# Fitting an antibody to a charged helical surface

How do you cover a greasy patch that is hemmed in by charges? Our site, on a protein adenylyltransferase, is mostly helical, with leucine, isoleucine, methionine and aromatic side chains among lysines, arginines and glutamates. A binder has to shield the hydrocarbon from water without burying a charge unpaired.

The target sequence: MVIKNKNLDSKTIIRKIEENKKSLQKWGVKKIGLFGSFLNGKPTKRSDIDVLIVLEKPGFDNYIELKLMLERMFKRKIDLVIEEDLRPELKYVRKEAKYARL

The starting antibody Fv: VH: QVQLVQSGAEVKKPGASVKVSCKASGYTFTDGFIHWVRQAPGQGLEWMGRIYAEYGKAKYAPRLQDRVTMTRDTSTSTVYMELSSLRSEDTAVYYCASLFFFDDYWGQGTTVTVSS VL: DVVMTQSPLSLPVTLGQPASISCKSSQSLEDYDVGIPYNWFQQRPGQSPRRLIYQFSDRDPGVPDRFSGSGSGTDFTLKISRVEAEDVGVYYCLQDTLTSTLFGQGTRLEIK

Every structure and binding effect here is a model's prediction, not an experimental finding. Numbering runs sequentially along each chain. Antibody residues are marked heavy or light; all others are the target's. Each mutant is built on, and compared with, the best design so far, the template.

## Heavy R50L + F101K + F102D and light V34A

The model cannot place the starting antibody reliably, so these four residues have no known partners. The mutant scores below the template. It too lacks a dependable pose, leaving no contacts to interpret.

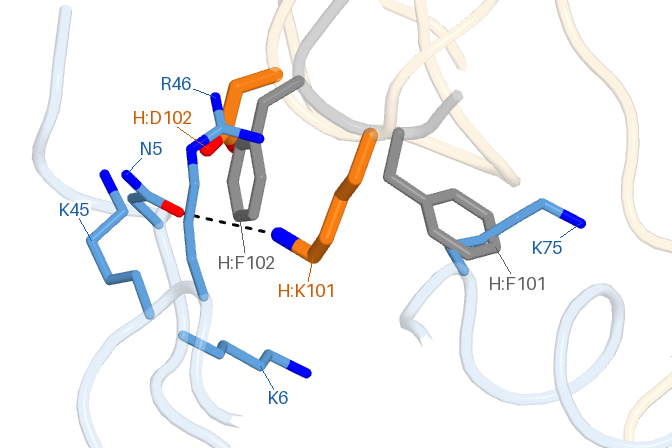
Heavy F101K + F102D near target Arg46 and Lys75, with the old binder overlaid on the new pose: old side chains gray, new ones orange, target blue. Throughout, dashed lines are the polar contacts of just the one model drawn; the discussion ignores those that don't recur across predictions.

## Heavy F101Y and light D31Y

Two tyrosines replace residues whose partners are equally unknown. This mutant is less likely to bind, by the model. Its placement remains uncertain, and so does the reason.

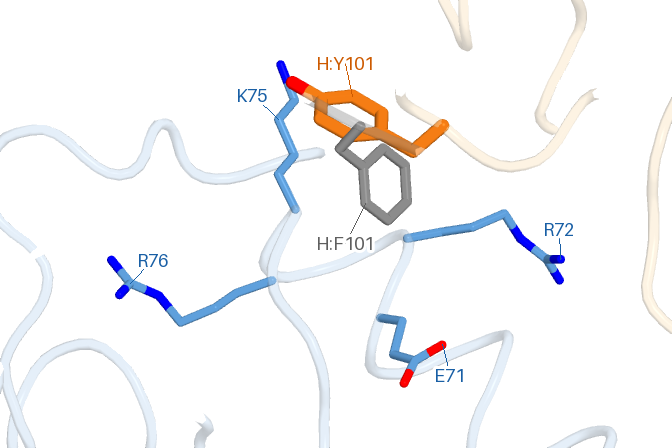
Heavy F101Y with target Glu71, Arg72, Lys75 and Arg76.

## Light P37S

Light Pro37, in CDR-L1, has no assignable contact either. With serine, the modelled interface improves, and we have a new template. A credible pose emerges, with light Ser37 against Arg72. Perhaps releasing proline's backbone constraint lets the loop settle around that arginine.

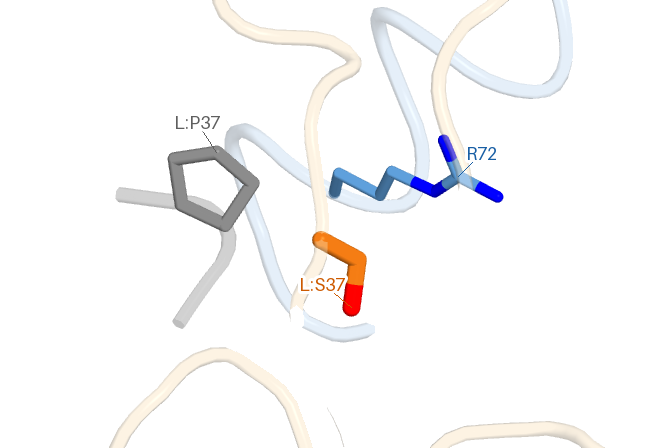
Light P37S with target Arg72.

## Heavy Y52T and light G35L

Heavy Tyr52, in CDR-H2, rests on Tyr63 and Lys67, while the backbone of light Gly35 hydrogen-bonds to Arg72. The pair of mutations is predicted to destabilize the complex severely. The pose is no longer reliable. Lost aromatic packing or crowding near Arg72 could each be responsible.

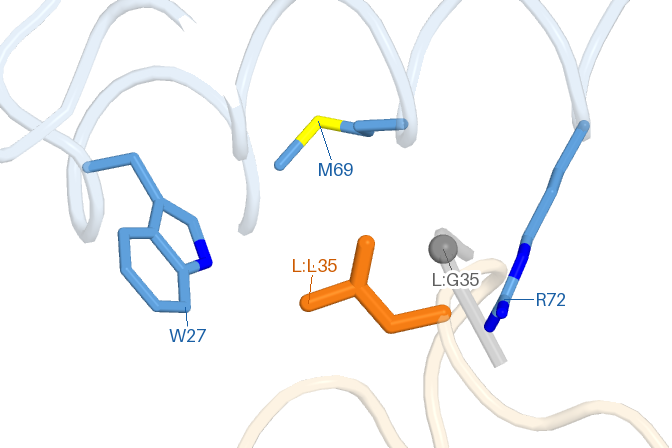
Light G35L with target Trp27, Met69 and Arg72.

## Heavy F33L + R50K + F100H + F102Y

Heavy Phe33, in CDR-H1, covers Ile64 and Leu68, which heavy Arg50 grazes. In CDR-H3, heavy Phe100 meets Glu71 and Lys77, and heavy Phe102 meets Arg46. The mutant scores level with the template, which stays. Heavy His100 hydrogen-bonds to Glu71, but heavy Leu33 loses hold, heavy Lys50 only brushes Leu68, and heavy Tyr102 skims Lys77. Polar gains may offset packing losses.

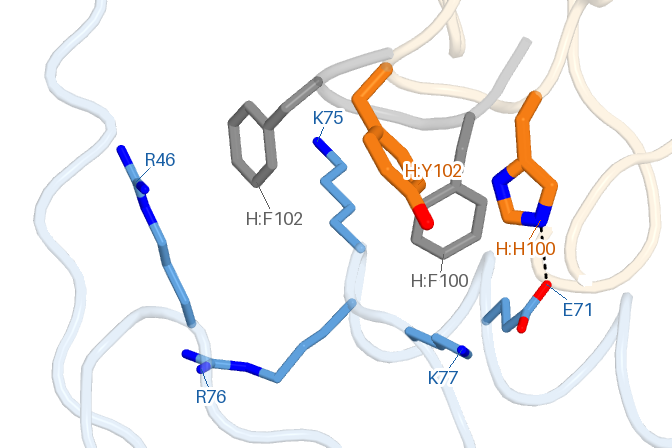
Heavy F100H + F102Y with target Arg46, Glu71 and Lys77.

## Light Y32N

Light Tyr32, in CDR-L1, has no lasting partner on the target. Asparagine leaves the modelled interface essentially unchanged and is not kept. It finds no partner either, which probably explains the indifference.

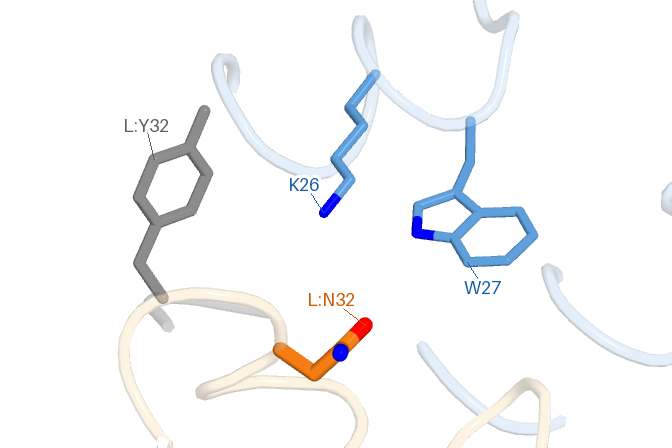
Light Y32N near target Lys26 and Trp27, with the old binder overlaid on the new pose.

## Heavy E54K

Heavy Glu54, in CDR-H2, makes no consistent contact. Reversing its charge is predicted to stabilize the complex, and the mutant becomes the template. Heavy Lys54 just reaches Asp79, so we may be trading repulsion for attraction. That contact is marginal, though, and heavy Arg50 now sits near the like charge of Arg72, so the explanation is tentative.

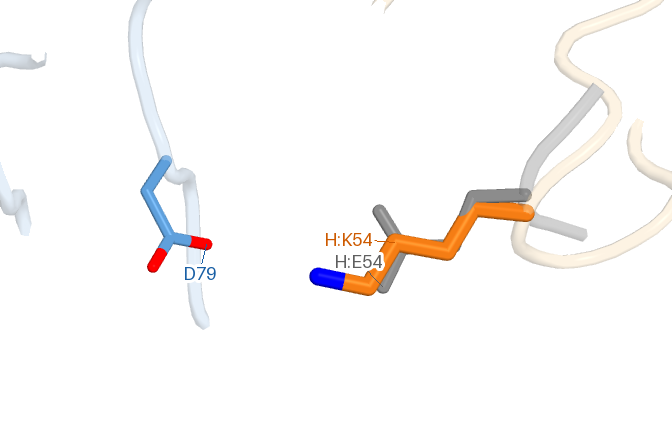
Heavy E54K with target Asp79.

## Light Y32N with heavy Lys54 in place

In this template, light Tyr32 is still unengaged. The mutant is about as likely to bind, by the model, and the template stands. Light Asn32 brushes Asn20 and Ser23, while heavy Asp31 loses a salt bridge to Lys77. Neither shift seems decisive.

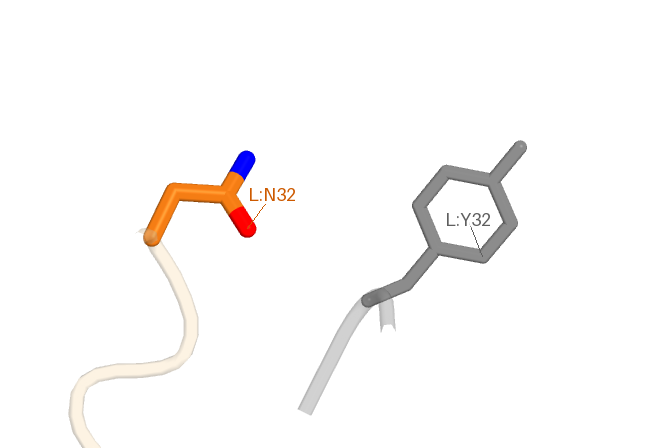
Light Y32N, with the old binder overlaid on the new pose and no target residue close enough to draw.

## Heavy A58Y and light D96G

Heavy Ala58 grazes Ile64. Light Asp96, in CDR-L3, holds Arg72 through a salt bridge and a backbone hydrogen bond. The modelled interface deteriorates sharply, and no trustworthy pose remains. Removing the arginine's countercharge is a natural suspect, although the bulky tyrosine could also interfere.

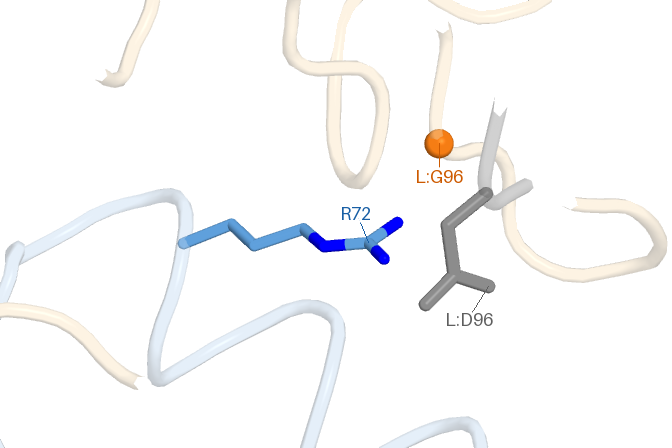
Light D96G with target Arg72.

## Heavy F33L + Y55F + A58T + F101T

Heavy Phe33 lies over Ile64, Lys67 and Leu68, heavy Tyr55 against Tyr63, and heavy Ala58 at the edge of Ile64. Heavy Phe101 spans Glu71, Arg72, Lys75 and Arg76. This mutant scores above the template and replaces it.

Heavy Leu33 retains Ile64 and Leu68, and heavy Phe55 retains Tyr63. Heavy Thr58 is disengaged, and heavy Thr101 only skims Glu71 and Arg72. Heavy Arg50 leaves Arg72 for a salt bridge with Glu65, heavy Lys57 reaches Asp61, and heavy Phe100 gains Ile64, though contacts with Lys67 and Lys77 are lost. Smaller side chains may let the heavy chain reseat with better charge pairing, but no single mutation can take the credit.

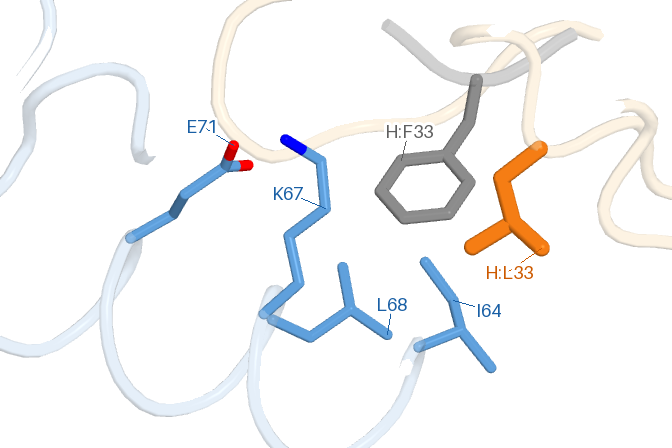
Heavy F33L with target Ile64, Lys67 and Leu68.

## Light Y38F

Light Tyr38, in CDR-L1, has no persistent target contact, and phenylalanine removes only its hydroxyl. The mutant is far less likely to bind, by the model. Light Phe38 also stays clear of the target, but light Gln55 loses its hydrogen bond to the Arg72 backbone, and heavy Phe100 leaves Ile64 and Leu68. The hydroxyl may organize the binding loops from behind.

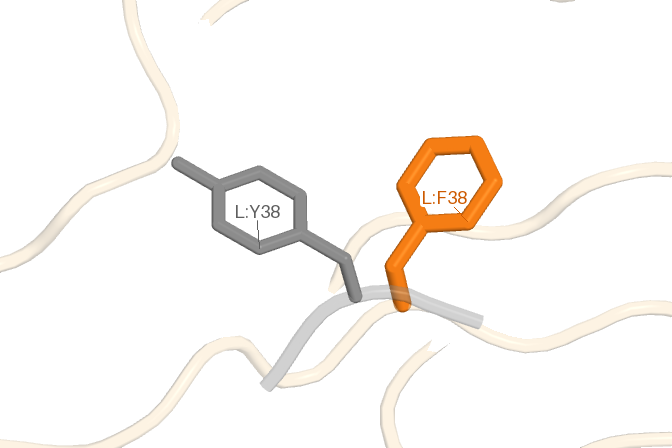
Light Y38F, with no target residue close enough to draw.

## Heavy D103F

Heavy Asp103, in CDR-H3, is likewise without a partner. The predicted stability of the complex hardly moves, so we keep the template. Heavy Phe103 engages nothing, heavy Lys57 leaves Asp61, and heavy Phe100 again leaves Ile64 and Leu68. That packing looks dispensable, which points toward the lost hydrogen bond in the previous mutant.

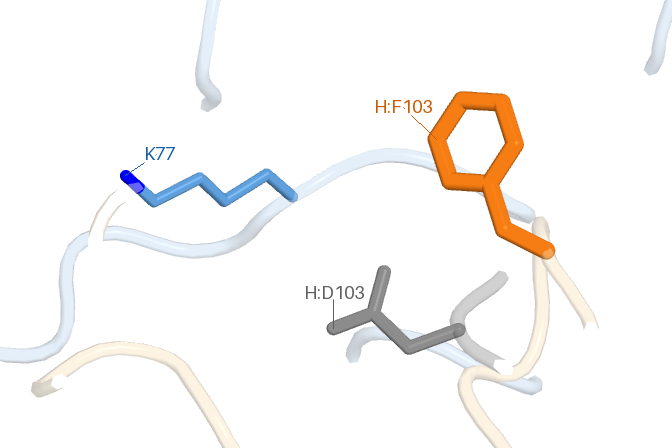
Heavy D103F with target Lys77.

## Light G35I + S37T + L98I + T99S

Light Gly35 and Ser37 both engage Arg72. In CDR-L3, light Leu98 nestles among Trp27, Glu65, Leu68 and Met69, and light Thr99 leans on Trp27. Together, the mutations are predicted to destabilize the complex.

Light Thr37 keeps Arg72, but light Ile35 only brushes it, without the hydrogen bond. Light Ile98 trades Leu68 for Arg72, and light Ser99 lets go of Trp27. Both mutants that enlarge light Gly35 fare poorly, suggesting a tight space, though neither isolates it.

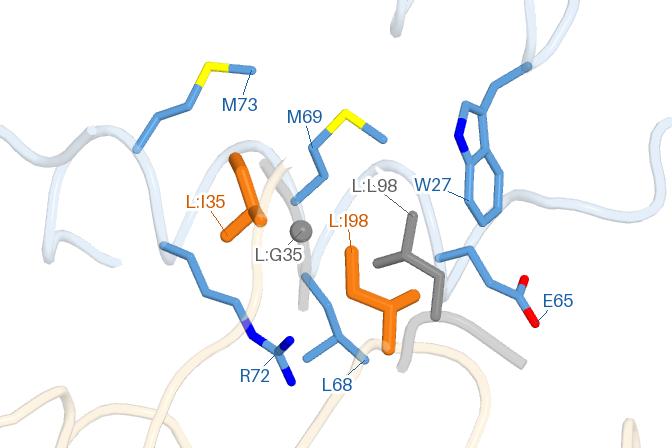
Light L98I + G35I with target Trp27, Leu68, Met69 and Arg72.

## Light Y32N + V34Y

Light Tyr32 remains free, and light Val34, in the same loop, touches Met69. The mutant scores about even with the template and is set aside. Light Asn32 is idle, while light Tyr34 hydrogen-bonds to Lys16 and lies against Lys16, Asn20, Arg72 and Met73. Heavy Lys57 bridges to Asp61, and heavy Phe102 reaches Lys77. Why these added contacts bring no gain is unclear.

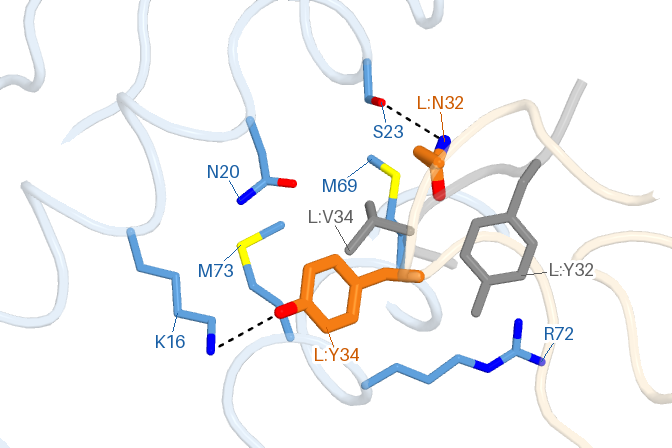
Light V34Y + Y32N with target Lys16, Asn20, Arg72 and Met73.

## Heavy F100T and light V34Y

Heavy Phe100 sits on Ile64 and Leu68, and light Val34 on Met69. This combination is more likely to bind, by the model, and becomes the template.

Heavy Thr100 withdraws from the target, and heavy Leu33 loses Ile64. Light Tyr34 repeats its contacts and adds a backbone hydrogen bond to Arg72. Heavy Asp31 pairs with Lys67, and heavy Phe102 settles on Glu71 and Lys77. Since the tyrosine brought no gain alongside light Y32N, trimming heavy Phe100 may be what allows a better fit, but neither mutation is tested alone.

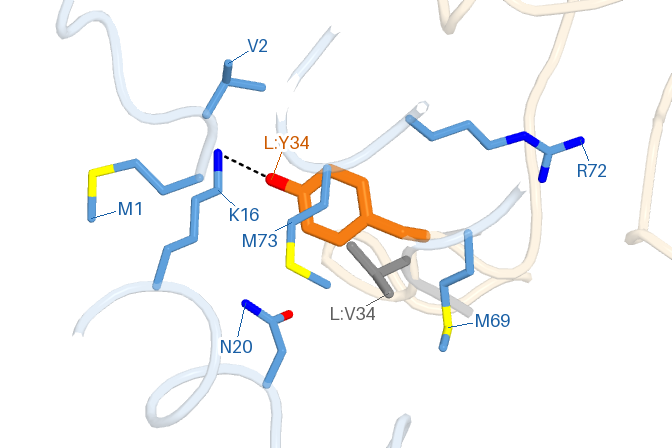
Light V34Y with target Lys16, Asn20, Arg72 and Met73.

## Heavy T101R and light D58M

Heavy Thr101 lightly contacts Glu71, Arg72 and Lys75, and light Asp58, in CDR-L2, forms a salt bridge with Lys75. The modelled interface deteriorates, so the template stays. Both new side chains lie against Lys75, which probably suffers from losing its countercharge while gaining a positive neighbour.

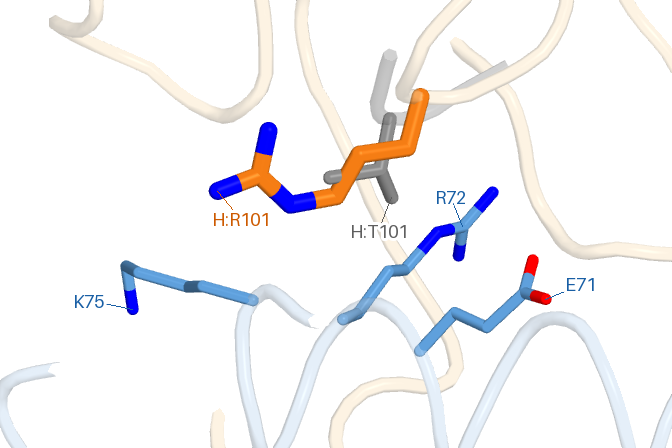
Heavy T101R with target Glu71, Arg72 and Lys75.

## What this target asks of a binder

The best design carries heavy F33L + E54K + Y55F + A58T + F100T + F101T and light V34Y + P37S. It scores far above the start, with a confidently predicted interface.

Its sequence: VH: QVQLVQSGAEVKKPGASVKVSCKASGYTFTDGLIHWVRQAPGQGLEWMGRIYAKFGKTKYAPRLQDRVTMTRDTSTSTVYMELSSLRSEDTAVYYCASLTTFDDYWGQGTTVTVSS VL: DVVMTQSPLSLPVTLGQPASISCKSSQSLEDYDYGISYNWFQQRPGQSPRRLIYQFSDRDPGVPDRFSGSGSGTDFTLKISRVEAEDVGVYYCLQDTLTSTLFGQGTRLEIK

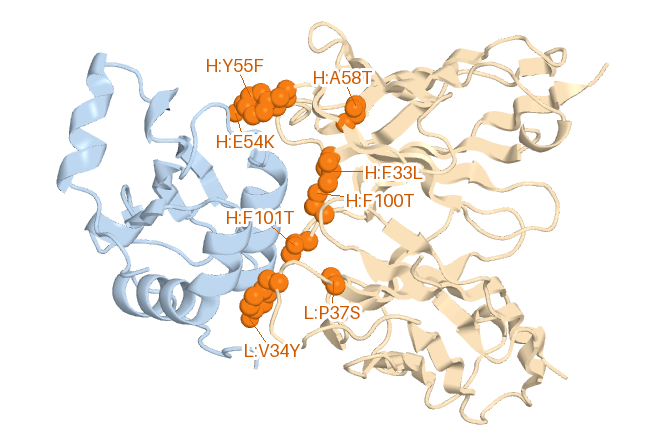
The final complex, target pale blue and binder pale orange, with side chains that differ from the start as orange spheres.

The predictions favor surrounding Arg72: an acid at light Asp96, hydrogen bonds from light Gln55 and the backbones of light Tyr34 and Gly35, and a small neighbour at light Ser37. Light Tyr34 also extends to Lys16 and Met73.

They favor nonpolar cover for the greasy patch, with light Leu98 and Thr99 at Trp27, heavy Leu33 on Leu68, and the rings of heavy Tyr52 and Phe55 at Tyr63. Around it, charges are matched: heavy Arg50 and Lys57 to Glu65, heavy Asp31 to Lys67, and light Asp58 to Lys75. In CDR-H3, threonines at heavy 100 and 101 accompany a phenylalanine at heavy 102 that rests on Glu71 and the loop from Lys75 to Lys77.

The clearest predicted hazards are proline at light 37 and losing the hydroxyl of light Tyr38. Combined mutations also caution against bulk at light 35, shrinking heavy Tyr52, and removing the acids that face Arg72 and Lys75.